# Changing an antibody against a Cytophagales RNA-binding protein

The target, an RNA-binding protein from Cytophagales, or possibly one domain of it: MNKFKPRYTERTRNQSTSSVKEVLEKYLEIYRLKESFDETYVTAHWEKIMGKPIASRTTSVFVKGNTLYVQLDSAPLREELVRAKGKILEMVNAEMGKTLVTDIVYF

The starting antibody Fv, with VH and VL each numbered sequentially: VH: EVQLVESGGGLMRPGGSLKLSCAASGFTISDFSMSWVRQTPEKRLEWVAYIQAELGITYYADTEKGRFTISRDNAKNTLYLQLSSLKIEDTAMYYCVRVSKYSSDLAYWGQGTSVTVSS VL: DIKMTQSPSSMYASLGERVTFTCKASQDISNYLSWFQQRPGKSPKTLIYRASTLMDGVPSRFSGSGSGQDYSLTISSLEYEDMGVYFCLQQNTETFTFGGGTKLELK

A model of the two together, with the target as the first chain:
């Protein structure tokens, strides 16, 4: 977090207007960073949540919105995970400590 | 204290069936992935089967080709390995193993139960 | 399946000697390698996981190294209690594969 000291002359007046805009822009950037962190965390911890055998057959996993997207290279495993959708959502959200995802899409 | 106690081994003829048990204490068995590992008379270690923690999804070594079934009874806190169509090469000490959550390593091993298959 | 090759199958060493075990995988296993010690008449015991991380309670004379396909376990100064067989294990895929083991004997 950078320390800002507005210059009184031109920047103080322009900074009053620029400061509101800058605060809003920083708020939006922080929100986007938090959203990106949550999504990255699930991807990085998929192996911890599901175990290495399942993770080794997972070719892609990510969160977008409130949906977990999972790609597998094993049709039998995919069928098992489809049937276990509710439990998987519970496991992922428990690891996050909050309700991050409400649906799973297999692709 | 984590304890894993295997039982149910014995002397069998080829083609027979046997069910091994592993009584777990000190933890809830469905919270961890579990595995069976065997050690042959030649002292080689062979992974046999794996059951995923909460989901209960199972994996098997190719050498068993559908002859073995890993399962558990959460109410009894017990892991099982059903051995069927036994062959002489299934002769081994069978270990119950708890899989570590963060590293997926085989951190806790039981003392083993012996299975001998001979004609 | 990934083949794990340990050589030699036996080695002799004197107390206080530096001892190195090697393990080679048939393909890259991304440091998903564990080392086990089995003393005579005992169950195997995990020494190292993820190639280089010591399990709690394992003496600091043990260390692991390597990457890709080639991994090593080193005992910096051999003690009497270190006799036994040493196994490596890969866990990079849905199937786990042990090496054939290396027996360590005193001269």
């Amino acid at each position: 977090m950078n320390k800002f000291k507005p210059r009184y002359t031109e920047r103080t007046r322009n900074q009053s207007t620029s400061s509101v805009k800058e605060v809003l822009e920083k708020y939006l950037e922080i929100y986007r960073l938090k959203e990106s962190f949550d999504e990255t965390y699930v991807t990085a911890h998929w192996e911890k949540i599901m175990g290495k055998p399942i993770a080794s057959r997972t070719t892609s996993v990510f969160v977008k919105g409130n949906t977990l997207y999972v790609q597998l290279d094993s049709a039998p495993l995919r069928e098992e995970l489809v049937r276990a959708k509710g439990k998987i959502l519970e496991m992922v959200n428990a690891e996050m400590g909050k309700t991050l995802v409400t649906d799973i899409v297999y692709f | 204290e984590v304890q894993l106690v295997e039982s149910g081994g014995g002397l069998m003829r080829p083609g027979g069936s046997l069910k091994l048990s592993c009584a777990a204490s000190g933890f809830t068995i469905s919270d961890f992935s579990m595995s069976w590992v065997r050690q042959t008379p030649e002292k080689r270690l062979e992974w046999v089967a794996y059951i995923q923690a909460e989901l209960g999804i199972t994996y098997y070594a190719d050498t068993e080709k559908g002859r073995f079934t890993i399962s558990r009874d959460n109410a009894k806190n017990t892991l099982y390995l059903q051995l069927s169509s036994l062959k002489i090469e299934d002769t081994a000490m069978y270990y119950c193993v708890r899989v570590s959550k963060y590293s997926s390593d085989l951190a806790y091993w039981g003392q083993g139960t012996s299975v001998t298959v001979s004609s | 399946d990934i083949k794990m090759t340990q050589s030699p199958s036996s080695m002799y060493a004197s107390l206080g000697e530096r001892v190195t075990f090697t393990c080679k995988a048939s393909q890259d296993i991304s440091n998903y390698l564990s080392w086990f010690q089995q003393r005579p008449g005992k169950s195997p015991k995990t020494l190292i996981y993820r190639a280089s991380t010591l399990m709690d309670g394992v003496p600091s004379r043990f260390s692991g190294s390597g990457s890709g396909q080639d991994y090593s376990l080193t005992i910096s100064s051999l003690e009497y209690e270190d006799m036994g067989v040493y196994f490596c294990l890969q866990q990079n895929t849905e199937t786990f594969t042990f090496g054939g083991g290396t027996k360590l004997e005193l001269k």

All structures and effects on binding here are computed predictions, not measurements.

## VL Tyr32→Gln

VL Tyr32, in CDR-L1, hydrogen-bonds to target Glu47 and lies against target Lys52. What happens when glutamine replaces the ring?

The mutant outperforms the start in silico and becomes the incumbent. Glutamine hydrogen-bonds to target Lys52, while VH Ser104 meets that lysine and bonds to target Glu47. Contacts from VH Tyr102 and VL Asn92 disappear. A slimmer, flexible side chain may suit this charged patch.

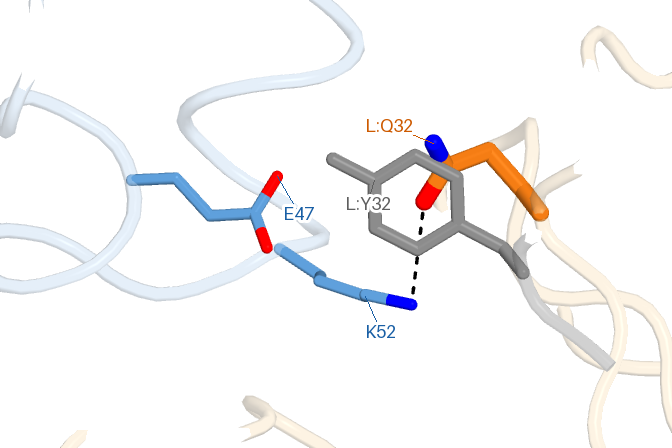
VL Tyr32→Gln beside target Glu47 and Lys52, with the old side chain gray, the new orange and target residues blue. The close-ups each come from a single predicted structure, whose polar contacts are dashed; only those that persist from model to model count as bonds in the text.

## VH Tyr59→Trp

VH Tyr59, in CDR-H2, rests on target Pro53. How does a larger ring fare?

It is expected to help, and the incumbent takes it on. Tryptophan touches both Pro53 and Ile54 of the target, probably covering more nonpolar surface.

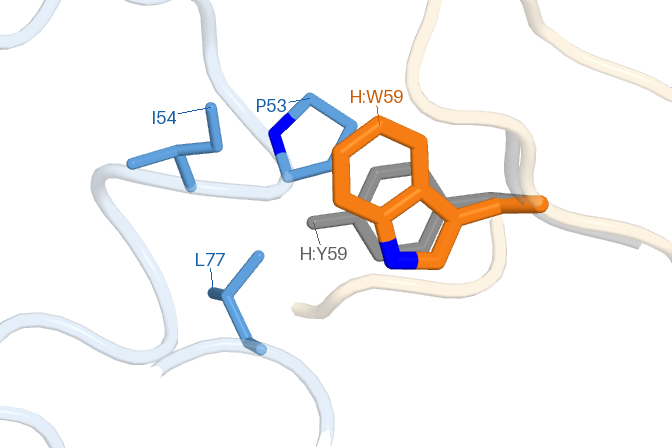
VH Tyr59→Trp with target Pro53, Ile54 and Leu77.

## VL Glu94→Arg

VL Glu94, in CDR-L3, touches target Pro53 and forms a salt bridge with target Arg57. What does reversing its charge do?

The predicted effect is strongly negative, so glutamate stays. The mutant cannot be placed reliably, plausibly because two arginines now repel each other.

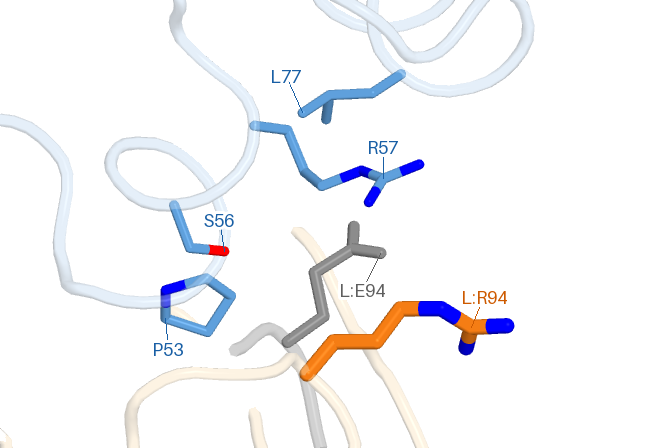
VL Glu94→Arg overlaid on the earlier pose, with target Pro53, Ser56 and Arg57.

## VH Ser104→Arg

VH Ser104, in CDR-H3, hydrogen-bonds to target Glu47 and touches target Lys52. How does arginine fare beside these opposite charges?

It underperforms the incumbent by a wide margin in silico. No dependable structure emerges, though crowding or repulsion from the lysine could be responsible.

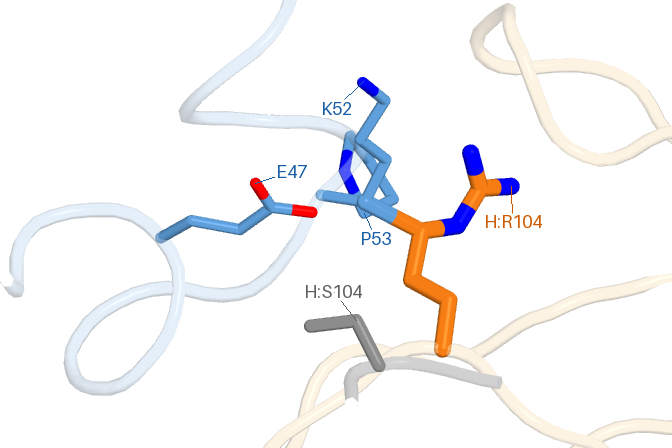
VH Ser104→Arg near target Glu47, Lys52 and Pro53.

## VH Glu54→Ile / VH Lys101→Gly

VH Glu54, in CDR-H2, lies against target Lys87 and Met91, while VH Lys101, in CDR-H3, grazes target Lys48. What if both charges go?

The pair is expected to hurt and is dropped. Isoleucine retains only target Met91, glycine still grazes target Lys48, and VH Ser104 loses its hydrogen bond. Lost charge attraction or a looser loop might matter, but the changes cannot be judged separately.

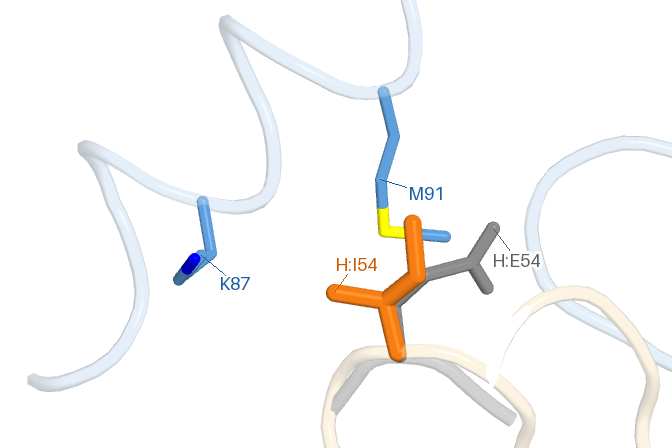
VH Glu54→Ile with target Lys87 and Met91.

## VH Tyr50→Trp

VH Tyr50 is another CDR-H2 ring on target Pro53. What does tryptophan do here?

The mutant greatly underperforms in silico. The proline contact survives, but a salt bridge between VL Arg50 and target Glu47 is lost. Extra bulk may shift the interface, although the contacts hardly explain so large an effect.

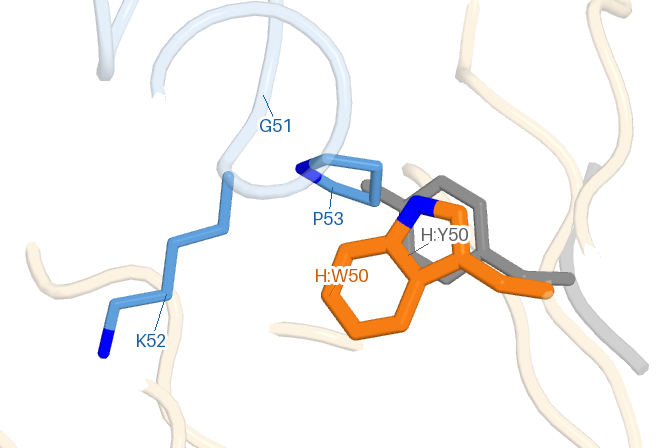
VH Tyr50→Trp beside target Gly51, Lys52 and Pro53.

## VL Gln32→Pro

VL Gln32 hydrogen-bonds to target Lys52. What follows from putting proline there?

The change is expected to hurt badly, and the binding geometry becomes uncertain. Proline has no polar side chain and restricts the backbone, which may distort CDR-L1.

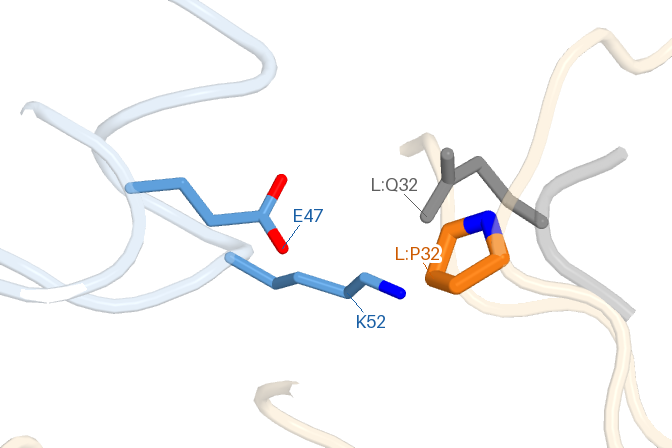
VL Gln32→Pro overlaid on the earlier pose, with target Glu47 and Lys52.

## VH Gln52→Phe

VH Gln52, in CDR-H2, hydrogen-bonds to the backbone of target Met50 and touches target Ile54. Does an aromatic ring suit these neighbors?

The predicted effect is sharply negative, leaving no trustworthy model of the complex. Phenylalanine cannot make the hydrogen bond and may also be too bulky.

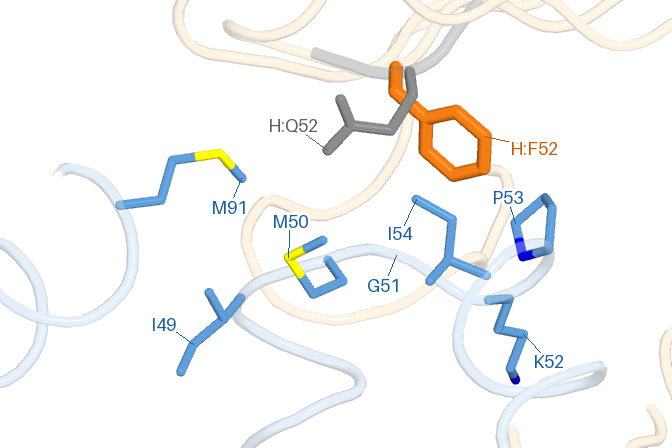
VH Gln52→Phe overlaid on the earlier pose, with target Ile49 through Ile54 and Met91.

## VL Gln32→Lys

VL Gln32 bonds to target Lys52, with target Glu47 nearby. What does a positive charge bring?

The predicted effect is about neutral, and glutamine stays. Lysine only brushes target Glu47, which loses its bonds to VH Ser104 and VL Arg50. A new hydrogen bond from VL Gln91 to target Lys52 may compensate.

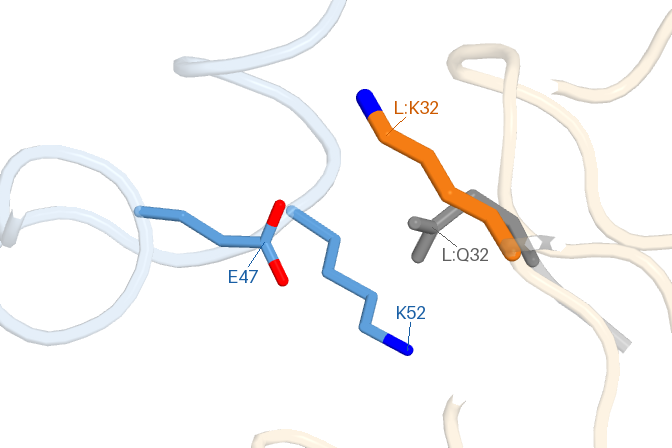
VL Gln32→Lys near target Glu47 and Lys52.

## VL Phe96→Leu

VL Phe96, in CDR-L3, presses against target Pro53. How does a smaller hydrophobic residue compare?

Leucine underperforms severely in silico. It makes no lasting target contact, and the VL Arg50 salt bridge disappears. Reaching the proline seems to require the ring's length or flat face.

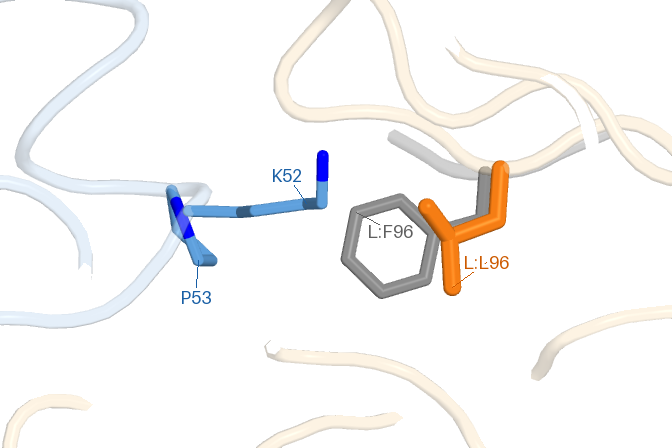
VL Phe96→Leu with target Lys52 and Pro53.

## VH Leu55→Ile

VH Leu55, in CDR-H2, nestles against Lys87, Ile88 and Met91 on a target helix. Does moving its branch point matter?

The change is expected to hurt. Isoleucine trades target Lys87 for Met50 and Ala84, while VH Glu54 also loses that lysine and VL Arg50 its salt bridge. Shape apparently counts alongside hydrophobicity.

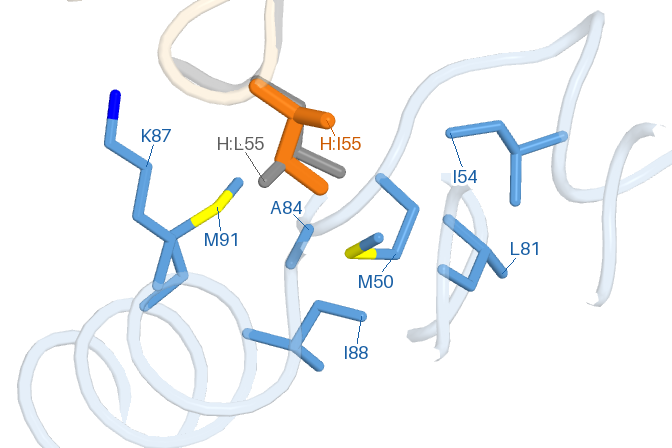
VH Leu55→Ile among target Met50, Ala84, Lys87, Ile88 and Met91.

## VH Leu55→Arg

What if the same leucine, against target Lys87, Ile88 and Met91, becomes arginine?

In silico, the mutant heavily underperforms the incumbent. It finds no convincing placement, probably because a positive charge suits neither the nonpolar patch nor the adjacent lysine.

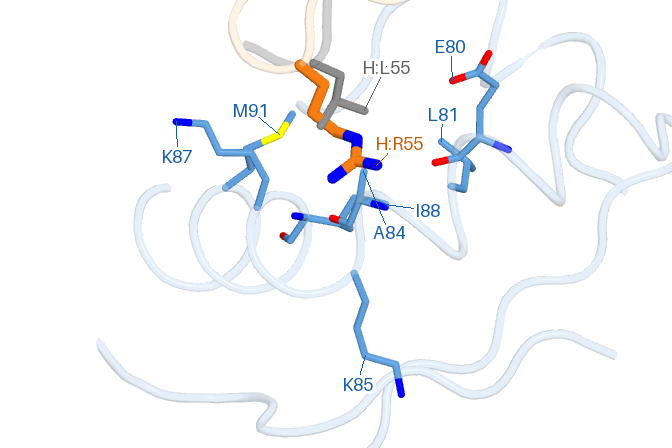
VH Leu55→Arg overlaid on the earlier pose, with target Ala84, Lys87, Ile88 and Met91.

## VH Tyr102→Ser / VL Glu94→Asp

VH Tyr102, in CDR-H3, now has no persistent target contact, while VL Glu94 touches target Pro53 and pairs with target Arg57. What happens when both shrink?

The predicted effect is positive, making this the new incumbent. Serine stays unengaged. Aspartate keeps glutamate's contacts and adds a backbone hydrogen bond to target Ser56, although VH Gln52 loses target Ile54 and VH Ser104 its hydrogen bond. The shorter acid may draw CDR-L3 closer, but neither change can take sole credit.

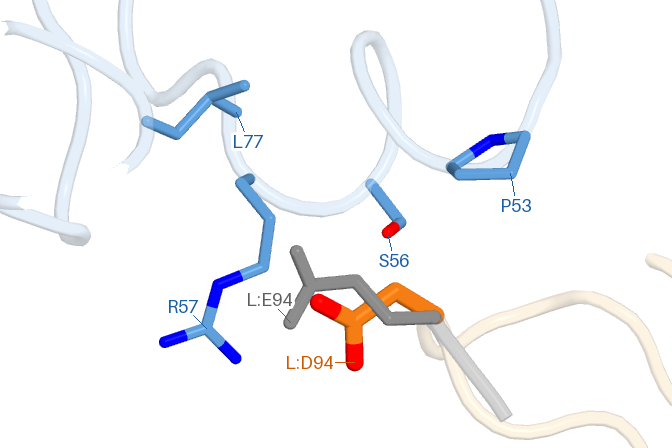
VL Glu94→Asp with target Pro53, Ser56 and Arg57.

## VH Glu54→Gln / VH Trp59→Asn

VH Glu54 meets target Lys87 and Met91, and VH Trp59 covers target Pro53 and Ile54. How do two amides compare?

Together they are expected to hurt greatly. Glutamine keeps both contacts, whereas asparagine reaches only the proline. Losing the ring's broad surface is a likely cause, though the missing charge may contribute.

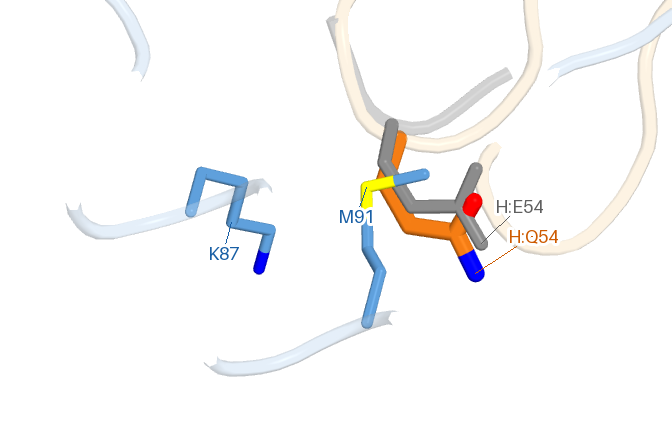
VH Glu54→Gln beside target Lys87 and Met91.

## VL Asp94→Arg

VL Asp94 engages target Pro53, Ser56 and Arg57. What does arginine do in this incumbent?

It underperforms drastically in silico, with no reliable bound arrangement. Replacing either acid gives the same result, suggesting that target Arg57 needs a negative partner.

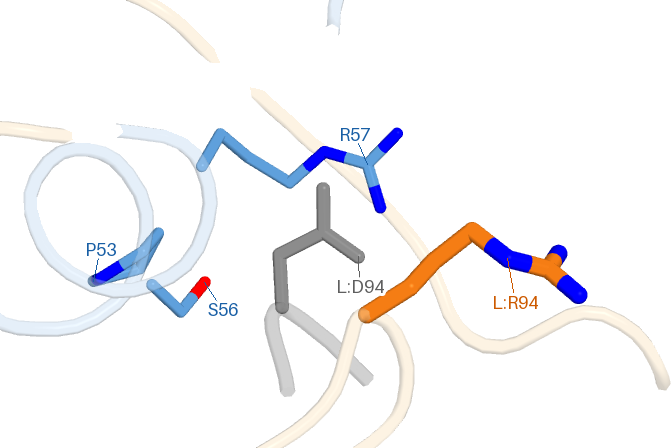
VL Asp94→Arg overlaid on the earlier pose, with target Pro53, Ser56 and Arg57.

## VH Ser102→Lys

VH Ser102 has no stable partner on the target. Does a long, charged side chain make a difference?

The mutant roughly ties in silico, so serine remains. Lysine finds no partner either, which probably explains the indifference.

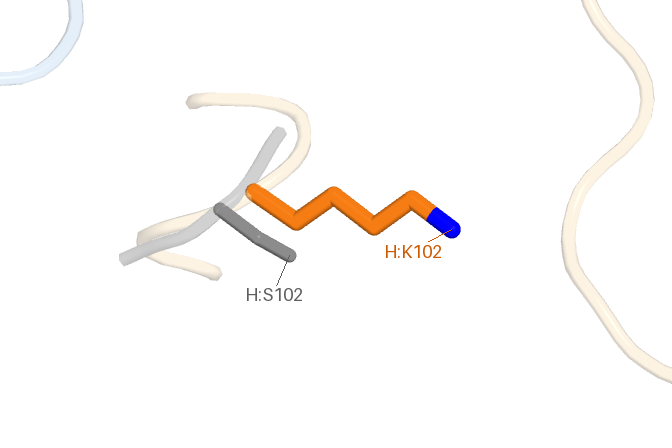
VH Ser102→Lys, with no target residue near enough to draw.

## VH Ser104→Ile

VH Ser104 now touches target Glu47 and Lys52 without a hydrogen bond. How does a nonpolar replacement fare?

The predicted effect is negative, and the incumbent stands. Isoleucine loses the lysine and merely skims the glutamate, although VH Gln52 regains target Ile54. As with arginine, the side chain may be too large.

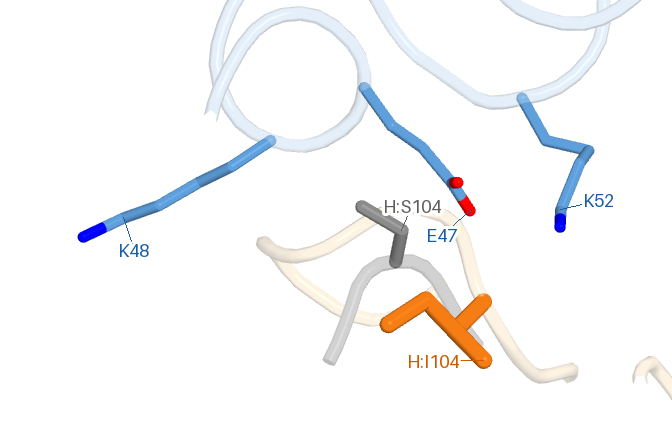
VH Ser104→Ile near target Glu47, Lys48 and Lys52.

## VL Tyr32→Gln / VH Tyr59→Trp / VH Tyr102→Ser / VL Glu94→Asp

The best design carries these four changes. It far outperforms the start in silico, and its interface is predicted with confidence.

Its sequence: VH: EVQLVESGGGLMRPGGSLKLSCAASGFTISDFSMSWVRQTPEKRLEWVAYIQAELGITWYADTEKGRFTISRDNAKNTLYLQLSSLKIEDTAMYYCVRVSKSSSDLAYWGQGTSVTVSS VL: DIKMTQSPSSMYASLGERVTFTCKASQDISNQLSWFQQRPGKSPKTLIYRASTLMDGVPSRFSGSGSGQDYSLTISSLEYEDMGVYFCLQQNTDTFTFGGGTKLELK

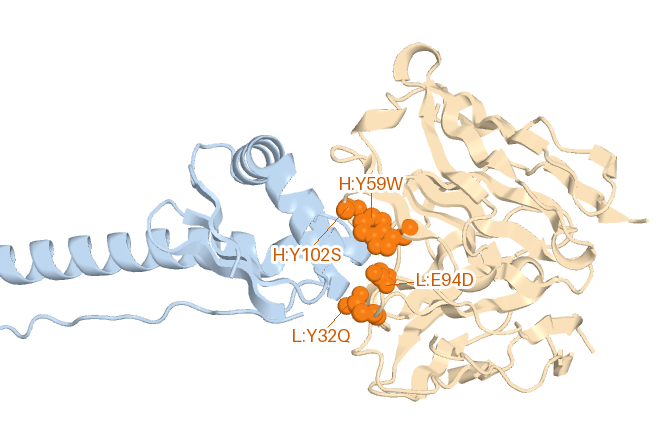
The final complex, with the target pale blue, the binder pale orange and side chains that differ from the start as orange spheres.

What, then, does this target want? Around its Pro53 and Ile54, the predictions favor aromatic rings of particular sizes: tyrosine at VH 50, tryptophan at VH 59 and phenylalanine at VL 96. They favor leucine at VH 55 against target Ile88 and Met91, glutamine at VH 52 for the target's Met50 backbone, and an acid at VL 94 facing target Arg57. Near target Glu47 and Lys52, they prefer a small serine at VH 104 and a flexible polar residue at VL 32, while VH 102 accepts serine or lysine.

The predictions argue against arginine at VH 55, VH 104 or VL 94, isoleucine at VH 55 or VH 104, proline at VL 32, added bulk at VH 50 or VH 52, and giving up the rings around target Pro53.